# Mutating a minibinder against a Spartinivicinus Mor family protein

The target is a Mor transcription activator family protein from Spartinivicinus.

Target sequence: MSIMNELTETIGEQAAIKLGQCLGGARLYIPRVIGKGHLITLAVGHEAANKIAARLSGQTIHFPTKNEFKELRNQLIRKEYINTKPSTGVSRADLVALKYALSRRQVFNIIGCRGRKIKISTSN

Starting binder sequence: SSDDDDDDDRIFAAFFPLAERHLKVDKAKLRELAKRADTDPQAREDYERLRDAVRDFEEWLERRRAENS

Structure prediction before any mutation:
Amino acid sequence: MSIMNELTETIGEQAAIKLGQCLGGARLYIPRVIGKGHLITLAVGHEAANKIAARLSGQTIHFPTKNEFKELRNQLIRKEYINTKPSTGVSRADLVALKYALSRRQVFNIIGCRGRKIKISTSN
Amino acid sequence: SSDDDDDDDRIFAAFFPLAERHLKVDKAKLRELAKRADTDPQAREDYERLRDAVRDFEEWLERRRAENS
């Protein structure tokens, strides 16, 4: 099992993305107790940090690279955009952008569509 | 994407002082473990593990800072 899969199972994909934003590519020893002032707590919050300690303590973790976390984020964005139903007054792009703290333009860049279809056929 | 790069720089700038504090705390912990490492096998193991992690973290932090300079 990859460390990315271990992290997402332990703290969830959203917290894992935050962890990667702060600590992507770093190598950290995981203590038995991750205190309130620890880097991991500061990155993902106390609840998620406690879960990391419970599952991964006593190990040195080499976190996936920043780009690997960005690819995870982008995969989730593409999946959620496809699976989000349009609703009156709120676009799919806005819902996904809000969830991932990105601009609407960034979301469109990630999914490869700015008014174009998202399918195997190219738009034009 | 320059927007992703701008976000990375902002996040790192906010996180960097916390990372420096973390490094200082771990270096102090290494000094304390070193005092016991010759006589306590658990302290020896903890020392070696933390030493390697601190070295790797410091190298990562230096690379990240250089990318921002």
């Amino acid at each position: 099992m990859s460390i990315m899969n271990e992290l997402t199972e332990t703290i969830g994909e959203q917290a894992a993305i935050k962890l990667g934003q702060c600590l992507g590519g770093a190598r950290l020893y995981i203590p038995r107790v991750i205190g309130k002032g620890h880097l991991i707590t500061l990155a993902v919050g106390h609840e998620a940090a406690n879960k990391i300690a419970a599952r991964l303590s006593g190990q040195t973790i080499h976190f996936p690279t920043k780009n690997e976390f960005k690819e995870l984020r982008n995969q989730l964005i593409r999946k959620e955009y496809i699976n989000t139903k349009p609703s009156t007054g709120v676009s799919r792009a806005d819902l996904v952008a809000l969830k991932y703290a990105l601009s609407r333009r960034q979301v469109f860049n990630i999914i490869g569509c700015r008014g174009r279809k998202i399918k195997i056929s190219t738009s034009n | 994407s320059s927007d992703d790069d701008d976000d990375d720089d902002r996040i790192f700038a906010a996180f960097f002082p916390l990372a420096e504090r973390h490094l200082k705390v771990d270096k102090a912990k290494l000094r304390e473990l070193a005092k016991r490492a010759d006589t306590d096998p658990q302290a020896r193991e903890d020392y070696e593990r933390l030493r390697d992690a601190v070295r790797d973290f410091e190298e990562w932090l230096e690379r990240r800072r250089a990318e921002n300079s």

All structures and binding outcomes described here are computed predictions, not measurements.

## Aspartate 8 to histidine and histidine 22 to phenylalanine

Both mutations fall in helix 1 of the starting binder, which has no reliable placement on the target and so no contacts to assign. The mutant underperforms in silico and is dropped. Its placement is also uncertain, leaving no structural explanation.

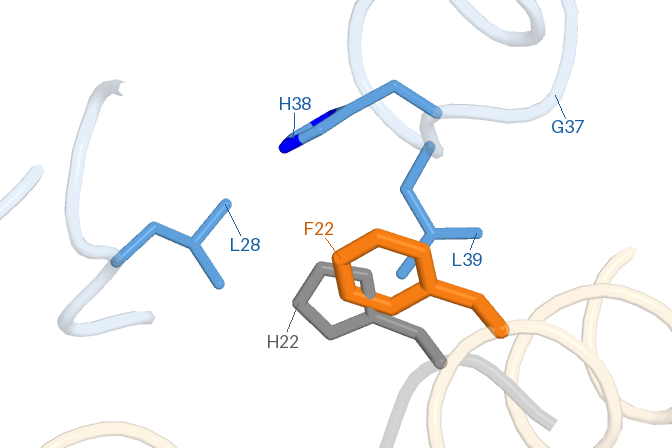
Histidine 22 to phenylalanine, with the old side chain gray, the new one orange, and target Leu28, Gly37, His38 and Leu39 blue. The close-ups each come from a single predicted structure, whose polar contacts are dashed; the text follows the consensus of the predictions, so the two can differ.

## Phenylalanine 15 to leucine and aspartate 56 to glutamate

This pair shrinks a hydrophobic residue in helix 1 and lengthens an acid in helix 2, neither with known partners. Computed binding goes down, still without a dependable pose, so the starting design remains the parent sequence.

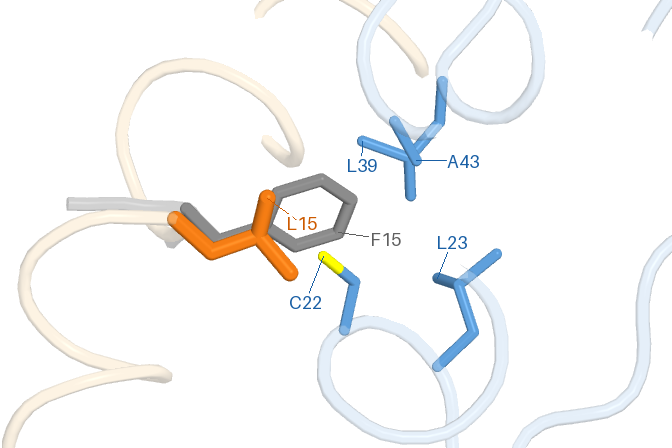
Phenylalanine 15 to leucine, with target Cys22, Leu23, Leu39 and Ala43.

## Aspartate 4 to phenylalanine and alanine 53 to serine

Helix 1 gains a ring and helix 2 a hydroxyl, again at positions without assignable contacts. The mutant outperforms the parent sequence in silico and replaces it. A pose emerges, with binder Phe4 against target Arg73 and binder Ser53 grazing target Arg27. Either mutation could be responsible.

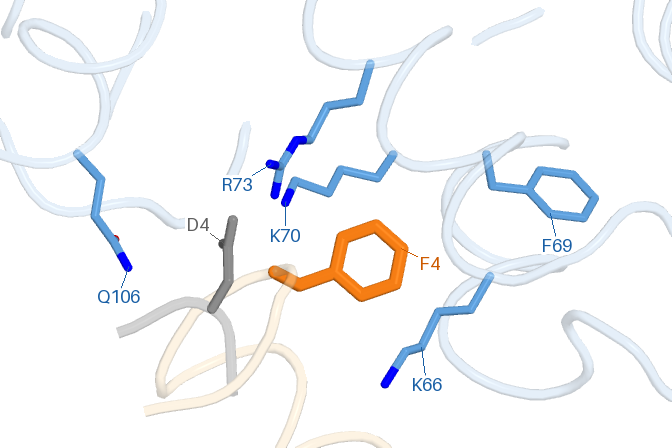
Aspartate 4 to phenylalanine, with target Lys70, Arg73 and Gln106.

## Arginine 49 to aspartate and aspartate 56 to serine

In helix 2, the outgoing Arg49 only brushes target Tyr29, while Asp56 forms a salt bridge with target Arg27. The modelled interaction gets much stronger, and both mutations are kept.

The binder shifts. Its Asp49 hydrogen-bonds to target Tyr29, rests against Pro31, and engages Arg32 through a salt bridge and a backbone hydrogen bond. Binder Ser56 lies on the target's Leu28–Tyr29 strand and hydrogen-bonds to the Tyr29 backbone. Binder Asp46 also pairs with target Arg32, though some contacts elsewhere are lost. The charge reversal plausibly suits Arg32 while the small serine lets the strand approach, but their contributions cannot be separated.

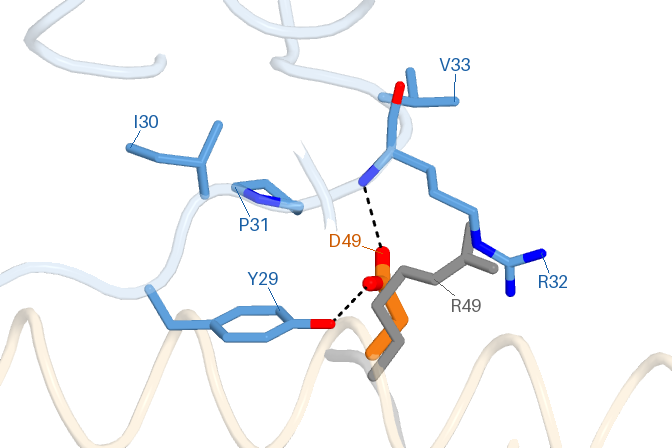
Arginine 49 to aspartate, with the old binder overlaid on the new pose beside target Tyr29, Pro31 and Arg32.

## Phenylalanine 57 to methionine

Binder Phe57, in helix 2, sits against target Leu28 and Leu39. Methionine is predicted to be advantageous and is carried forward. It touches the same leucines, and binder Arg63 gains a hydrogen bond to the backbone of target Gly25. A flexible hydrophobic chain probably fits this patch better than a rigid ring.

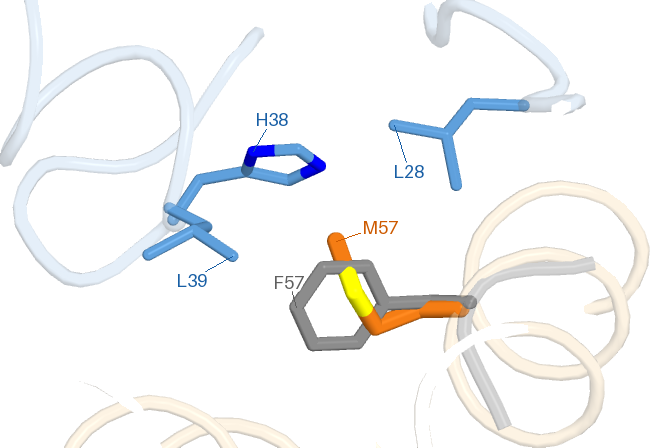
Phenylalanine 57 to methionine, with target Leu28, His38 and Leu39.

## Phenylalanine 15 to tyrosine and alanine 19 to valine

Two helix 1 residues grow: Phe15, nestled among target Cys22, Leu39 and Leu42, and Ala19, which just reaches that Leu39. Computed binding falls sharply, and the pair is discarded.

Binder Tyr15 adds contacts with target Leu23 and Ala43 and a hydrogen bond to the Leu39 backbone, while binder Val19 presses on the same leucine. Added contacts do not explain the loss, although crowding or burial of the hydroxyl might.

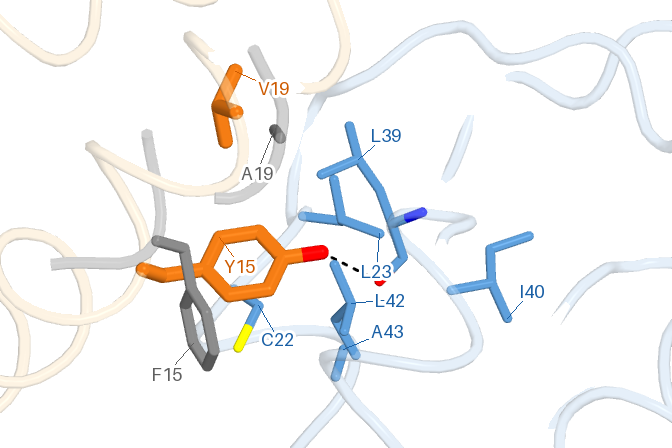
Phenylalanine 15 to tyrosine and alanine 19 to valine, with target Cys22, Leu23, Leu39, Leu42 and Ala43.

## Phenylalanine 15 to aspartate and glutamate 45 to glycine

An acid replaces binder Phe15 in that hydrophobic patch, and helix 2 loses the Glu45 side chain, which leans on target Arg32. The combination is predicted to be damaging and is not kept. Binder Asp15 retains only target Leu42, and binder Gly45 has no lasting contact. A charge among leucines is probably costly, and glycine may also loosen the helix.

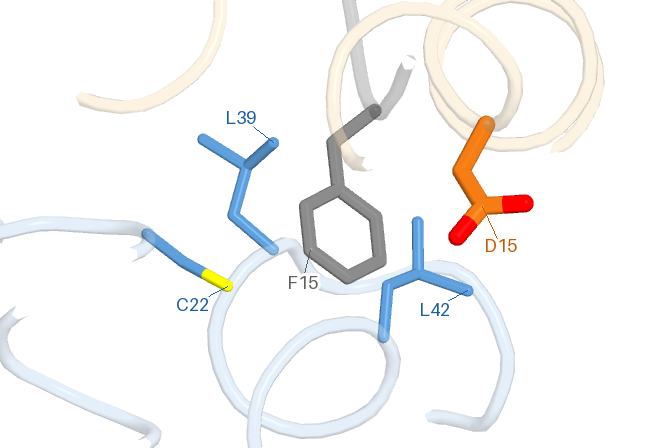
Phenylalanine 15 to aspartate, with target Cys22, Leu39 and Leu42.

## Leucine 18 to isoleucine

Binder Leu18, in helix 1, touches target Leu42. Isoleucine is predicted to be tolerated, and the parent sequence stays. The contact survives, suggesting that branching matters little here, although binder Arg63 loses its hydrogen bond to target Gly25.

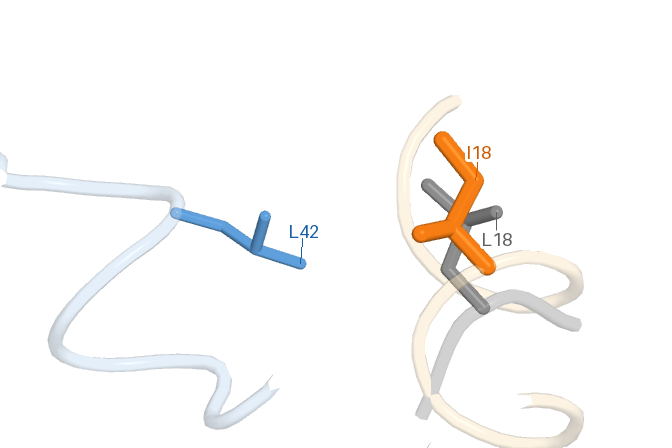
Leucine 18 to isoleucine, with target Leu42.

## Histidine 22 to glutamine and serine 56 to glutamate

Binder His22 rests on the target loop at Gly37 and His38, while binder Ser56 holds the Leu28–Tyr29 strand. With both replaced, the modelled interaction gets weaker, and neither mutation is retained.

Binder Gln22 keeps only target Gly37. Binder Glu56 preserves the strand contacts, adding a salt bridge to target Arg27 and a hydrogen bond to Thr60. Elsewhere, binder Asp3 replaces Asp8 as the partner of target Lys70. The longer acid may displace the binder, but the contacts give no clear cause.

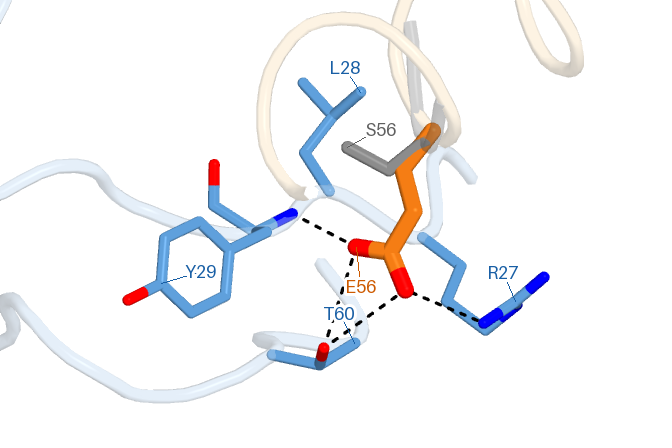
Serine 56 to glutamate, with target Arg27, Leu28, Tyr29 and Thr60.

## Phenylalanine 4 to leucine and serine 56 to alanine

Binder Phe4 lies along target Lys70 and Arg73, and binder Ser56 hydrogen-bonds to the backbone of target Tyr29. This mutant underperforms badly in silico and is dropped. It can no longer be placed reliably. Losing the serine hydroxyl is a plausible cause, though the leucine may contribute.

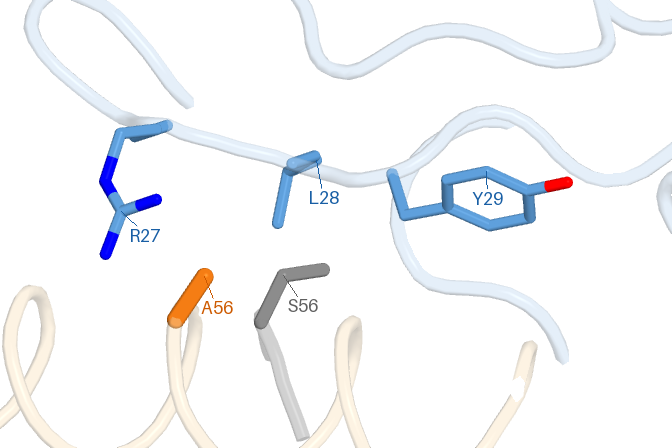
Serine 56 to alanine, with target Arg27, Leu28 and Tyr29.

## Phenylalanine 4 to histidine and leucine 18 to alanine

Here helix 1 gives up Phe4, against target Lys70 and Arg73, and Leu18, against target Leu42. Computed binding is about level, so the parent sequence stands. Binder His4 only skims target Lys70 and Gln106, and binder Ala18 hardly reaches target Leu42. Neither larger side chain seems essential.

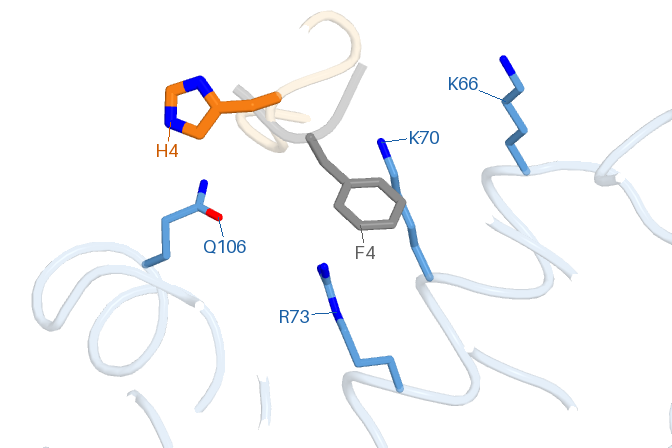
Phenylalanine 4 to histidine, with target Lys70, Arg73 and Gln106.

## Aspartate 9 to asparagine

Binder Asp9, in helix 1, has no persistent target partner. Neutralizing it leaves the modelled interaction essentially unchanged, and the mutation is not adopted. Asn9 is equally unengaged, which probably explains the result, while binder Asp8 switches its salt bridge from target Lys70 to Lys66.

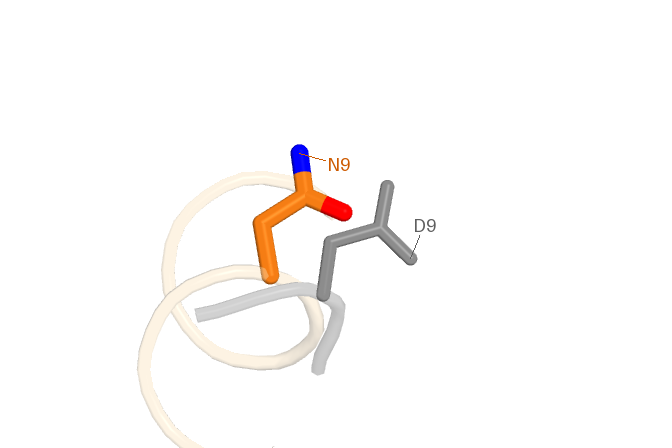
Aspartate 9 to asparagine, with no target residue near enough to draw.

## Phenylalanine 4 to aspartate and histidine 22 to glycine

Binder Phe4, beside target Lys70 and Arg73, reverts to aspartate, and binder His22 loses the ring that meets target Gly37 and His38. Computed binding goes up, making this the parent sequence.

Binder Asp4 touches target Lys70 and forms a salt bridge with Arg73, while binder Gly22 just grazes target Gly37. Binder Phe15 now also reaches target Leu23 and Ala43, though binder Met57 leaves target Leu28. Charge complementarity and extra room at the loop may both help, but neither is tested alone.

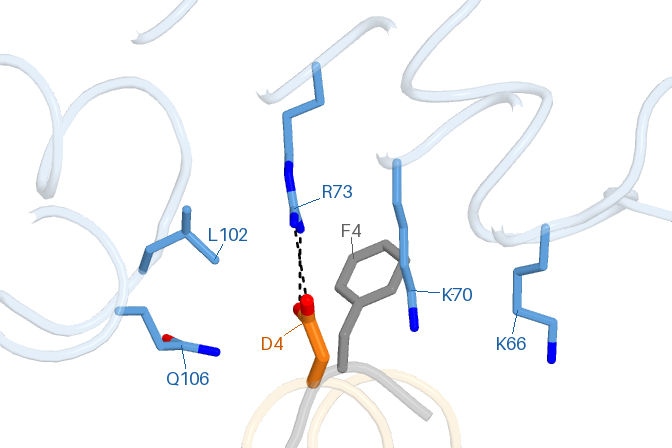
Phenylalanine 4 to aspartate, with target Lys66, Lys70, Arg73 and Gln106.

## Aspartate 52 to isoleucine

In helix 2, Asp52 lies against target Tyr29. The isoleucine mutant performs about equally in silico and is not carried forward. It meets the same tyrosine, so this contact apparently does not need a charge.

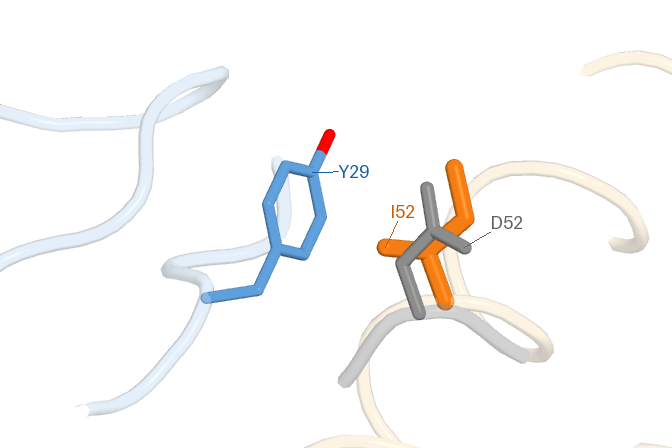
Aspartate 52 to isoleucine, with target Tyr29.

## Isoleucine 11 to histidine and tryptophan 60 to methionine

Binder Ile11 contacts target Gln21 from helix 1, and binder Trp60 covers target Leu23, Gly25 and Ala26 from helix 2. Replacing both is predicted to be damaging, and the parent sequence stays. Binder His11 scarcely reaches target Gln21, binder Met60 moves to target Leu28, and hydrogen bonds to target His38 and Gln106 disappear. Methionine probably cannot cover the loop as the broad indole does, though histidine may share the blame.

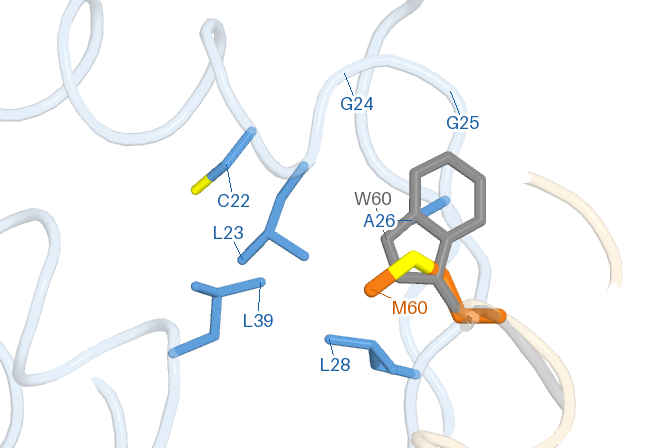
Tryptophan 60 to methionine, with target Leu23, Gly25, Ala26 and Leu28.

## Aspartate 3 to asparagine and leucine 18 to tyrosine

In helix 1, Asp3 pairs with target Arg105 and touches Gln106, while binder Leu18 meets target Leu42. Both mutations together are predicted to be tolerated, but are not kept. Binder Asn3 loses the salt bridge and only brushes target Gln106, and binder Tyr18 stays on target Leu42. That salt bridge appears dispensable, unless other changes compensate.

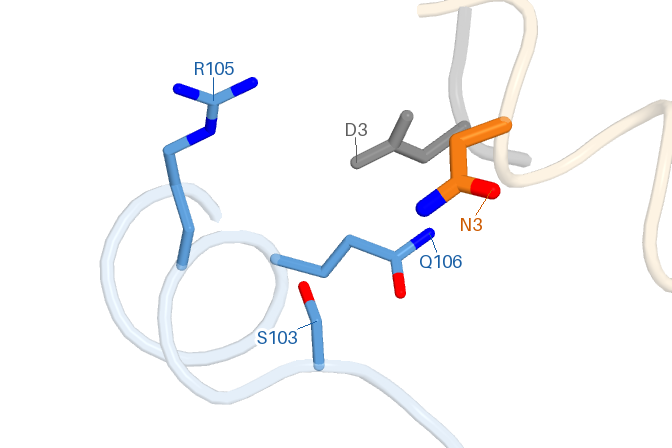
Aspartate 3 to asparagine, with target Ser103, Arg105 and Gln106.

## The resulting design and what the predictions favor

The best design carries histidine 22 to glycine, arginine 49 to aspartate, alanine 53 to serine, aspartate 56 to serine and phenylalanine 57 to methionine. It far outperforms the start in silico, with a confidently predicted interface.

Final binder sequence: SSDDDDDDDRIFAAFFPLAERGLKVDKAKLRELAKRADTDPQAREDYEDLRDSVRSMEEWLERRRAENS

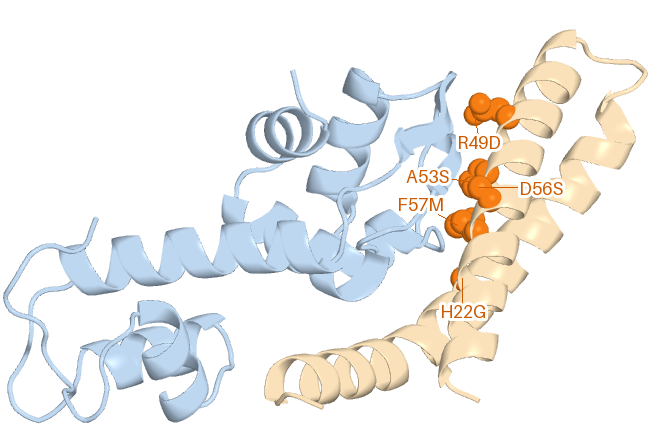
The whole complex, with the target pale blue, the binder pale orange and side chains that differ from the start as orange spheres.

The predictions favor a hydrophobic center, with binder Phe15, Met57 and Trp60 covering the target surface around Leu23 and Leu39. Beside it they favor short polar side chains: binder Asp49 at target Tyr29 and Arg32, binder Ser53 hydrogen-bonded to target His38, and binder Ser56 on the target's Tyr29 backbone. Acids at binder positions 4 and 8 complement target Arg73 and Lys70, and glycine suffices at binder position 22.

Binder positions 3, 9, 18 and 52 appear permissive. The mutations to avoid, each seen only in a pair, include tyrosine, aspartate or leucine at 15, alanine or glutamate at 56, and methionine at 60. Extra contacts alone do not ensure stronger predicted binding.